# Side-chain swaps in a nanobody against a Comamonas fimbrial-type protein

The target was the fimbrial-type adhesion domain-containing protein from Comamonas kerstersii.

Target sequence: MLPSVAQSDLAGGVGNTAGETKFTIEVTGCTPSQTAESFKTVFSAVGPVTTNGNLDNTSANGATGVSLQLFDDAANQAMPLSNGPAEASPFTLEANSSSTSATYTVRYYSESTAPTVGPVSGAVMYAVRYE

Starting nanobody, numbered sequentially: DVQLVESGGGSVQAGGSLRLSCAASGRTSSILIFAWFRQAPGKEREFVVAISRFTGSTSYADSVKGRFTISVDNAKDTVYLQMNSLKPEDTAVYYCAAVAAAPSGLHTVDYWGLGTQVTVSS

Folding the sequences together gives this model.
């Protein structure tokens, strides 16, 4: 869950961010091998995407001018979804391990200079692939 | 719990039309997004279209834009997919999906239907 933030934290311009929150995707039940394996996560939006590539707000009676942006901490870059699925930076299953994980950030993003108050929700589907 | 039941699948010639329905039952009041996904033989399940239940905003995969239209009847908790100008590439099992969420946050699909087959022959 992202924290509550003040309207003033996002007001005054497009592209302001707040409420950075980490989330983790775990990969378990892997067959161990003698060599490390490389994976990548592919994110697809489930719902509308803004022109800035962010998850548009789907909350009933929710905030206007605010979206959720996916951020790839390892690459220090946003993961825009406007051109279909976004591929995140690869991550590693260590040799002889049966599980691994990757951590990403989601944050509020201002889509207008004067966003309103209210809840903000968005949805993704992800898949983890061998690289 | 929410149950999603698809109907309306079948076989059609290329260029034809089909209309899929997905009836939601159970604790449907928390559903924010209805979506359709599809899975062709030997391929991963892919996003087709979603509708935000309360805002009415839609998102379509590029491969179906202009040909497919999603709509929702909130009184019946039923979502529809009108598929026009069908191509053999649209052949797949079509799954209804729902995102049910607490206020504020990043969510994933919570509920899946069992799917309905669509076959488009050339």
């Amino acid at each position: 869950m992202l924290p509550s933030v003040a309207q003033s934290d996002l007001a005054g311009g497009v592209g302001n961010t707040a409420g950075e929150t980490k989330f983790t995707i775990e990969v378990t039940g892997c067959t161990p091998s003698q060599t490390a394996e490389s994976f990548k996560t592919v994110f697809s939006a489930v719902g509308p995407v803004t022109t800035n590539g962010n998850l548009d707000n789907t909350s009933a009676n929710g905030a206007t001018g605010v979206s959720l942006q996916l951020f790839d901490d390892a690459a220090n870059q946003a993961m825009p979804l406007s051109n279909g699925p976004a591929e995140a930076s690869p991550f590693t299953l260590e040799a002889n391990s049966s599980s691994t994980s990757a951590t990403y950030t989601v944050r509020y993003y201002s889509e207008s200079t004067a966003p309103t108050v209210g809840p903000v929700s968005g949805a993704v589907m992800y898949a983890v692939r061998y690289e | 719990d929410v149950q999603l039941v698809e109907s309306g699948g079948g076989s059609v010639q290329a260029g034809g039309s089909l209309r899929l329905s997905c009836a939601a039952s159970g604790r449907t009041s928390s559903i924010l997004i209805f979506a359709w996904f599809r899975q062709a033989p030997g391929k991963e399940r892919e996003f087709v279209v979603a509708i935000s239940r309360f805002t009415g905003s839609t998102s379509y995969a590029d491969s179906v834009k202009g040909r497919f239209t999603i709509s929702v009847d909130n009184a019946k908790d039923t979502v529809y997919l009108q598929m026009n100008s069908l191509k053999p590439e649209d052949t797949a099992v079509y799954y209804c999906a729902a995102v049910a969420a607490a206020p504020s946050g990043l969510h994933t699909v919570d509920y899946w239907g069992l799917g309905t087959q669509v076959t488009v022959s050339s």

All structures and binding effects described here were inferred by computation, and none was measured.

## CDR2 and the target loops around P48 and A60

The first variant made the swap F54→H in CDR2, and predicted affinity stayed about level. Histidine rested against target A60 as phenylalanine had, suggesting that either ring suited this spot. Although binder S52 gained a contact with target P48, the starting design remained the incumbent, the best design so far.

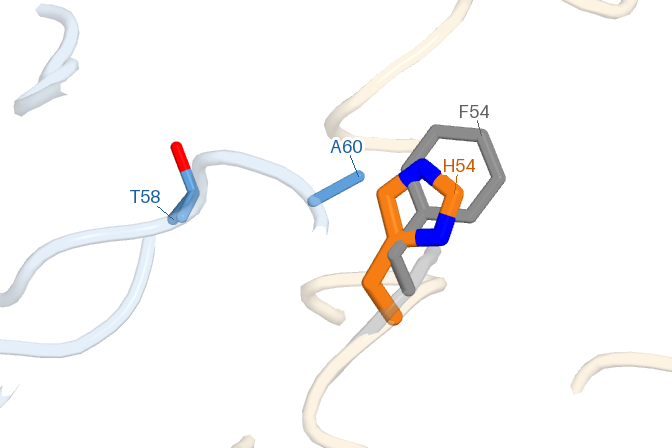
F54→H beside target T58 and A60, with the old side chain gray, the new one orange and target residues blue. Only one of the repeated predictions is pictured each time, with dashes for its possible hydrogen bonds; the description keeps to bonds found in a majority of the models.

Pairing A50→E in CDR2 with T108→V in CDR3 was predicted to diminish binding. A50 had grazed target V46 and G47, and T108 had grazed target V124 and Y126. The variant could not be placed reliably and was dropped. A charge beside hydrophobic V46 may have been costly, but neither swap was tested alone.

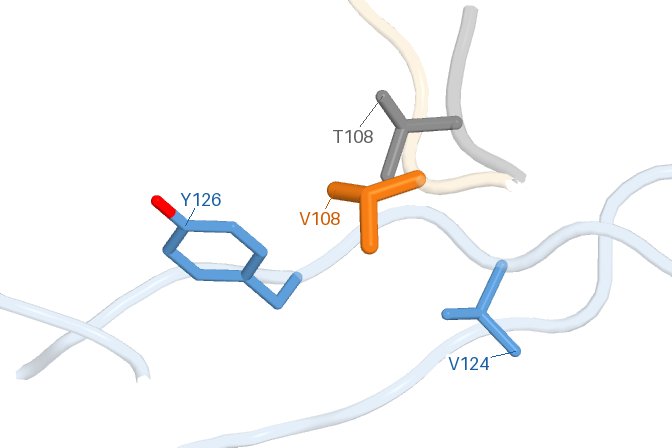
T108→V near target V124 and Y126.

With S57→K in CDR2, predicted affinity rose. Lysine kept serine's contact with target P48 and added a salt bridge to target D56. Its long hydrocarbon stem and charged tip probably suited this pairing of a proline and an acid. The variant became the incumbent.

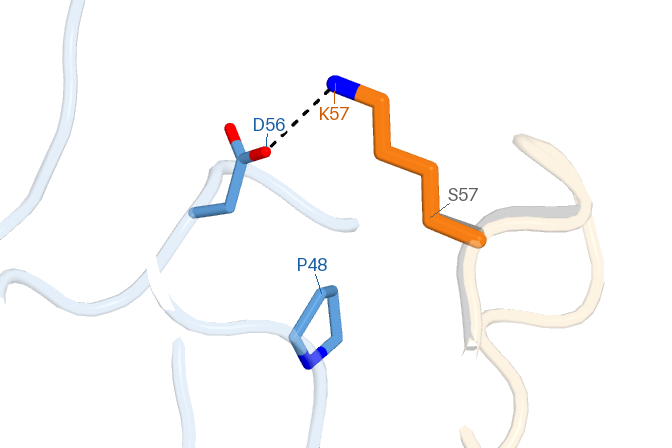
S57→K with target P48 and D56.

The variant combining L32→I in CDR1 with T58→W in CDR2 was predicted to bind more tightly. L32 had lightly touched target T58, A60 and S121, and isoleucine brushed only T58 and S121. Binder position 58 stayed at the fringe of target P48. These marginal contacts did not explain the gain. Both swaps were carried forward.

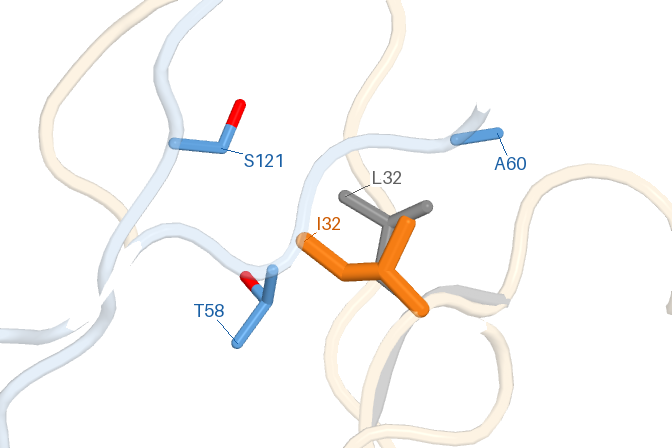
L32→I near target T58, A60 and S121.

## CDR3 along target P119 to V124

Together, the CDR3 swaps G105→Y, H107→T and T108→W made the nanobody far less likely to bind, by the model. In the incumbent, G105 formed backbone hydrogen bonds with target V120 and G122, H107 did so with G122 and V124, and T108 lay against V124. The variant had no dependable pose and was discarded. The added bulk may have disrupted this close backbone pairing.

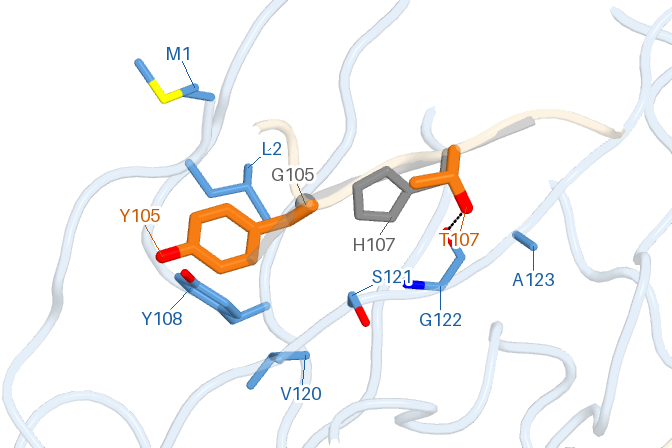
G105→Y and H107→T near target M1, L2, Y108 and V120 to A123.

Predicted affinity fell steeply with L106→P in CDR3. Leucine had nestled among target F23, L70, V106 and V124, whereas the proline variant yielded no credible complex. Proline has less reach and restricts the backbone, so it probably left this hydrophobic pocket unfilled and distorted the flanking hydrogen bonds. Leucine was retained.

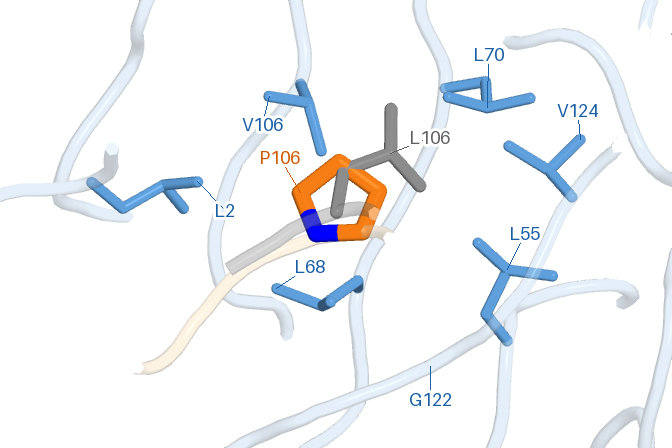
L106→P among target L68, L70, V106 and V124.

Introducing K57→R in CDR2 and S104→R in CDR3 was predicted to be very harmful. R57 preserved the contact with target P48 and the salt bridge to D56. R104, however, gave up serine's packing against target P119 and V120 and its hydrogen bond to the V120 backbone, turning instead to target M1 and S4. That shift was a plausible but unisolated cause, and neither swap was kept.

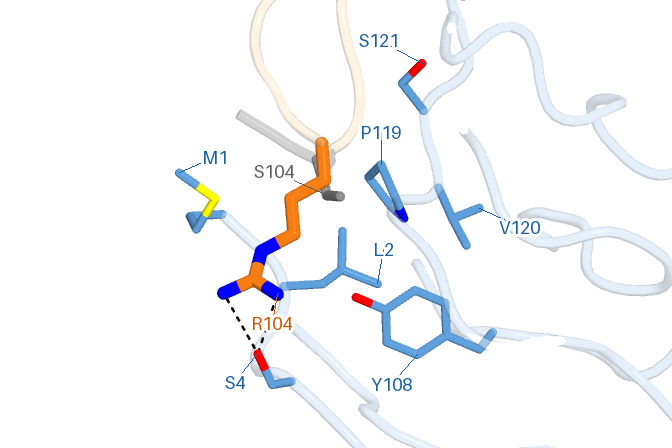
S104→R with target M1, S4, P119 and V120.

## CDR contacts near target A60 and S121

F54→H was tried again on the incumbent, which now carried I32, K57 and W58, and here it was predicted to boost binding. Either ring again leaned on target A60, so the contacts did not explain the difference. The effect of this CDR2 swap apparently depended on the surrounding sequence. H54 joined the incumbent.

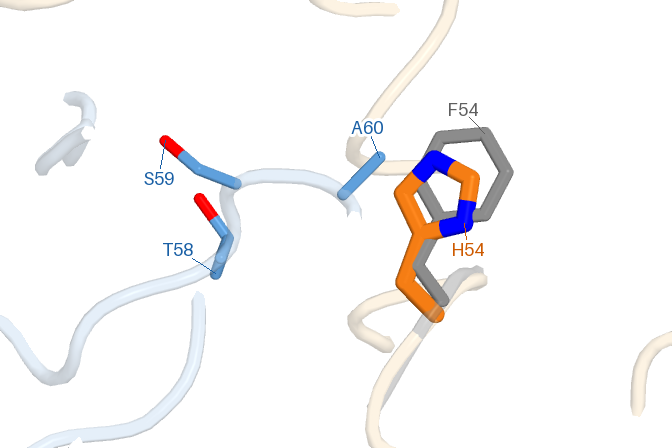
F54→H beside target T58, S59 and A60.

The CDR3 swap H107→F was predicted to be harmless but no improvement. Phenylalanine kept the backbone hydrogen bonds to target G122 and V124 and added packing against S121. Neither this nor new contacts elsewhere, including binder V109 with target M125, brought a clear benefit. The position seemed to work mainly through its backbone, and H107 stayed.

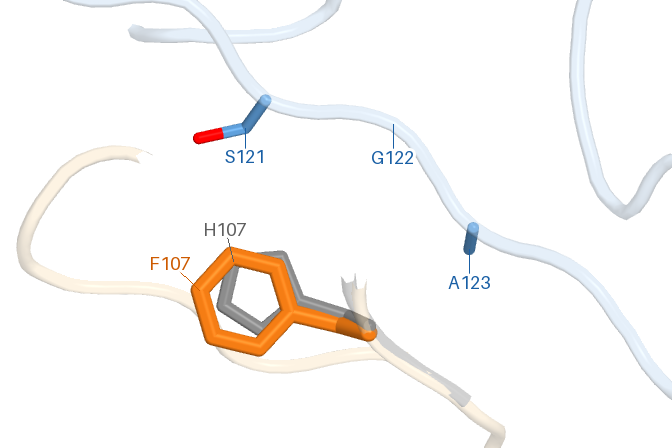
H107→F alongside target S121, G122 and A123.

## CDR1 and CDR3 near target V46, V120 and the N-terminus

A variant with I32→L and A35→W in CDR1 and T108→Y in CDR3 was predicted to bind far more weakly. I32 had rested on target T58, while A35 and T108 had only skimmed target V46 and V124, respectively. No reliable binding geometry emerged, perhaps because one or both large rings lacked room. The incumbent stood.

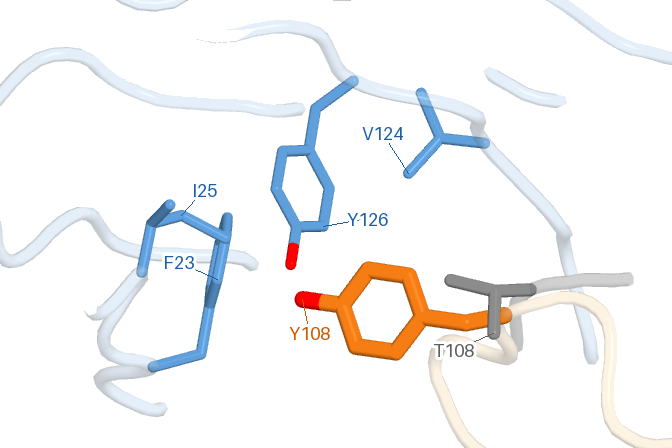
T108→Y near target F23, I25, V124 and Y126.

On its own, G105→N in CDR3 lowered predicted affinity. Asparagine kept the backbone pairing with target G122 and hydrogen-bonded to the backbones of target L2 and V120. However, glycine's backbone-to-backbone bond with V120 disappeared, and binder L106 lost contact with target F23. Accommodating a side chain may have shifted the loop, and glycine was retained.

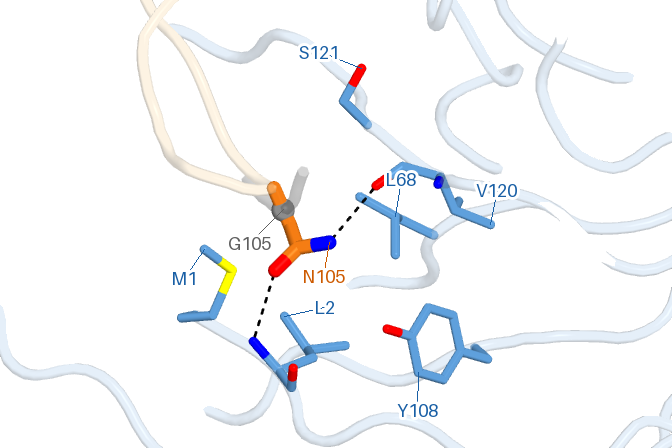
G105→N with target L2, V120 and S121.

Combining S52→T in CDR2 with P103→L and G105→Q in CDR3 was predicted to diminish binding greatly. T52 still met target T58 but no longer P48, and L103 loosened proline's contact with target M1. Q105 reached target M1, L2 and S121 but, like asparagine, lost the backbone pairing with V120. Binder I33 also parted from target V46. Any of these losses could have contributed, and the variant was set aside.

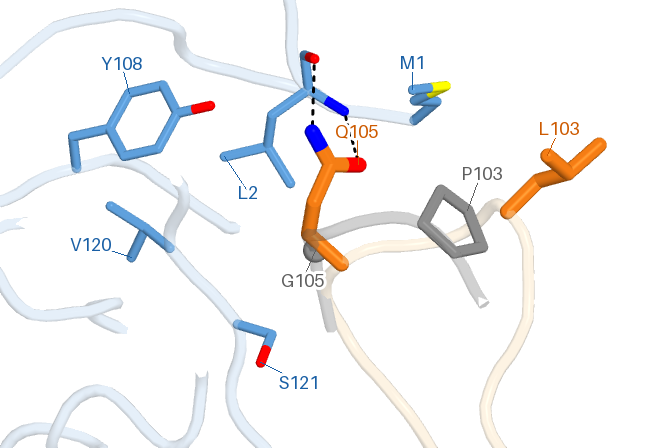
G105→Q and P103→L near target M1, L2, V120 and S121.

## The target's D56 to A60 loop and the surface around S121

With H54→R and K57→R in CDR2, predicted affinity fell sharply. R54 kept the contact with target A60 and added hydrogen bonds to the backbones of target N57 and S59, while R57 maintained the salt bridge to target D56. Contacts shifted elsewhere, with binder A50 leaving target V46 and binder S52 leaving target T58, but they did not clearly account for so large a drop. Neither arginine was adopted.

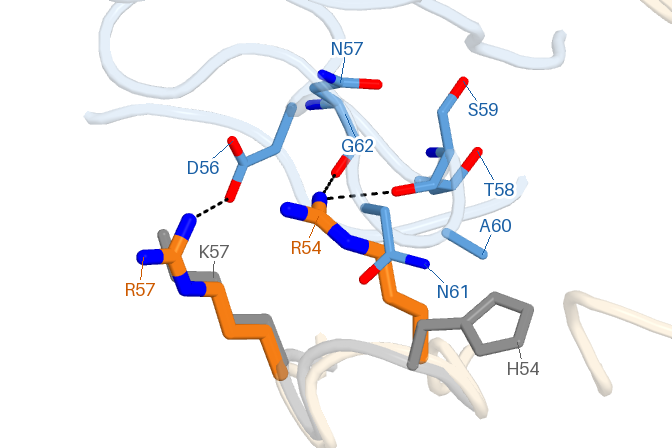
H54→R and K57→R along target D56 to G62.

A101→V in CDR3 left the nanobody much less likely to bind, by the model. Both side chains only brushed target S121, and binder S104 even gained a hydrogen bond to the target V120 backbone. The contacts offered no explanation, though a branched residue might have strained the loop. Alanine remained.

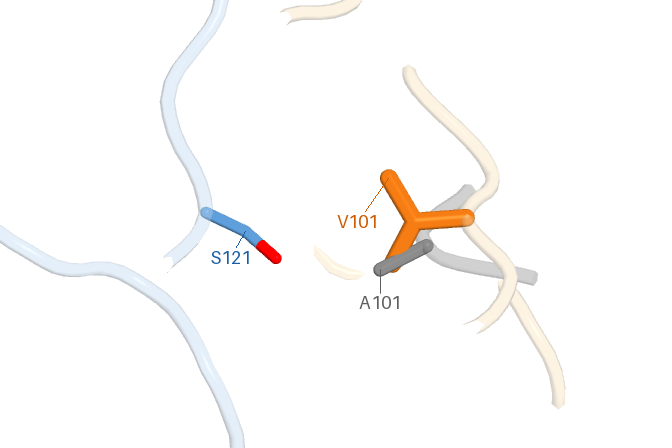
A101→V beside target S121.

The swaps H54→E and S59→V in CDR2, with H107→I in CDR3, were predicted to be strongly harmful. E54 added a hydrogen bond to the target A60 backbone, and V59 sat closer to target G47 and P48 than serine had. I107 kept its backbone bonds and touched target A123. Binder S52, however, lost target P48 and T58, suggesting that CDR2 had been displaced. No single swap could be blamed, and none was kept.

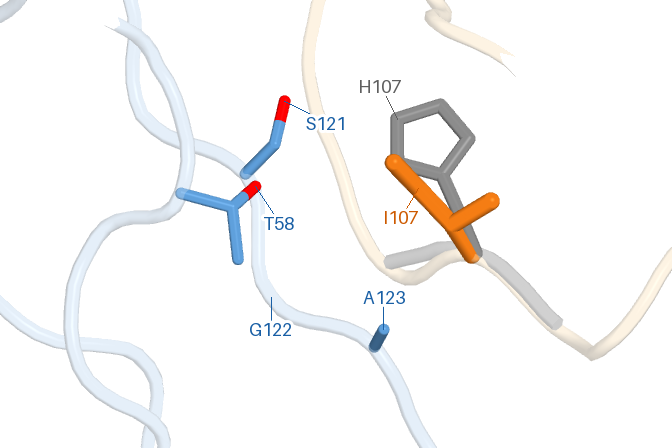
H107→I with target T58 and S121 to A123.

## CDR2 and CDR3 near target V46, P48 and P119

A variant carrying S52→A and W58→T in CDR2 and S104→D in CDR3 was predicted to bind more tightly. A52 kept serine's contacts with target P48 and T58, and the restored binder T58 grazed P48 as tryptophan had. D104 stayed against target P119 and exchanged packing on V120 for a hydrogen bond to S121. That bond may have helped, although the swaps were not separated and binder A50 lost its contact with target V46. All three entered the incumbent.

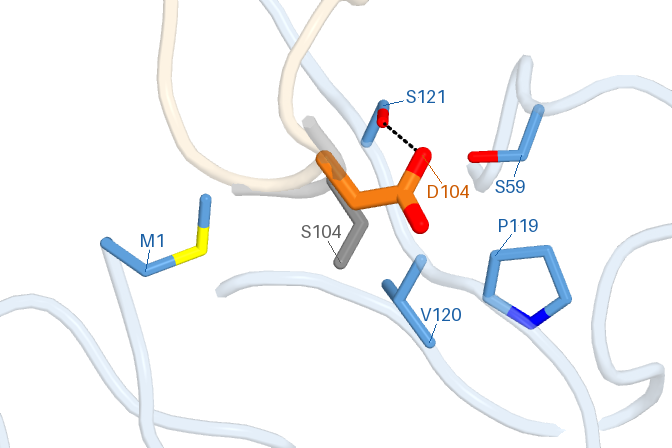
S104→D near target P119, V120 and S121.

Predicted affinity dropped heavily when T58→F in CDR2 accompanied V109→S in CDR3. Binder T58 had scarcely reached target P48, whereas V109 had packed against target V46. The variant could not be positioned with confidence and was rejected. Since position 58 had already accommodated tryptophan, replacing the hydrophobic valine with a small polar residue was the likelier cause.

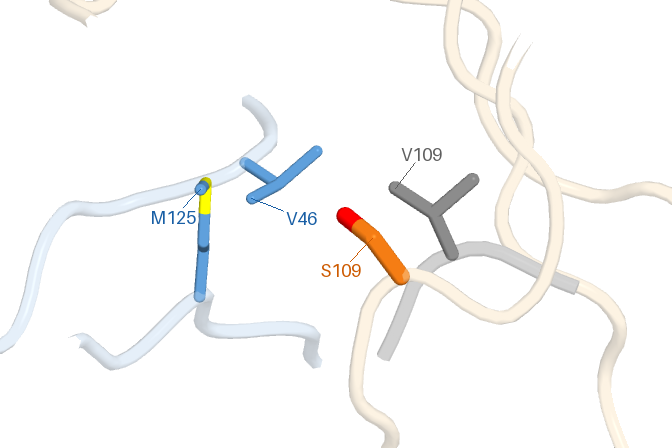
V109→S beside target V46 and M125.

## The whole interface

The best design overall carried L32→I, S52→A, F54→H, S57→K and S104→D. It was predicted to bind far more tightly than the starting nanobody, and its interface was modelled with confidence.

Final sequence: DVQLVESGGGSVQAGGSLRLSCAASGRTSSIIIFAWFRQAPGKEREFVVAIARHTGKTSYADSVKGRFTISVDNAKDTVYLQMNSLKPEDTAVYYCAAVAAAPDGLHTVDYWGLGTQVTVSS

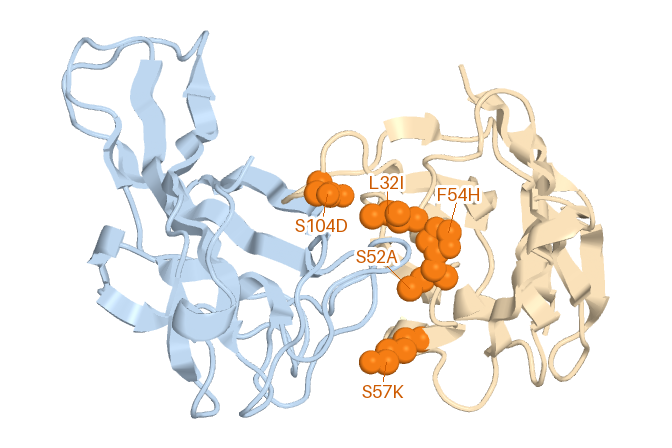
The final complex, with the target pale blue, the binder pale orange and side chains that differ from the start as orange spheres.

The predictions favored a CDR3 that paired its backbone with target V120, G122 and V124 and placed binder L106 in the adjacent hydrophobic pocket. Glycine was preferred at binder position 105 and alanine at 101, while 107 accepted histidine or phenylalanine. A short polar residue suited 104. Further hydrophobic cover came from binder I33 and V109 on target V46, and from framework F37 and W112 on target M125.

In CDR2, the predictions favored lysine at 57 opposite target D56, histidine at 54 against target A60 and a small residue at 52. Binder E44 supplied another salt bridge, to target R129, although framework positions were never varied.

They argued against proline at 106, a side chain at 105 and valine at 101. Arginine at 54, 57 or 104, large rings at 35 or 108, and serine at 109 were also suspect, but only from combined swaps. Extra contacts often accompanied weaker predicted binding, so preserving the backbone pairing and existing packing appeared to matter more than adding to them.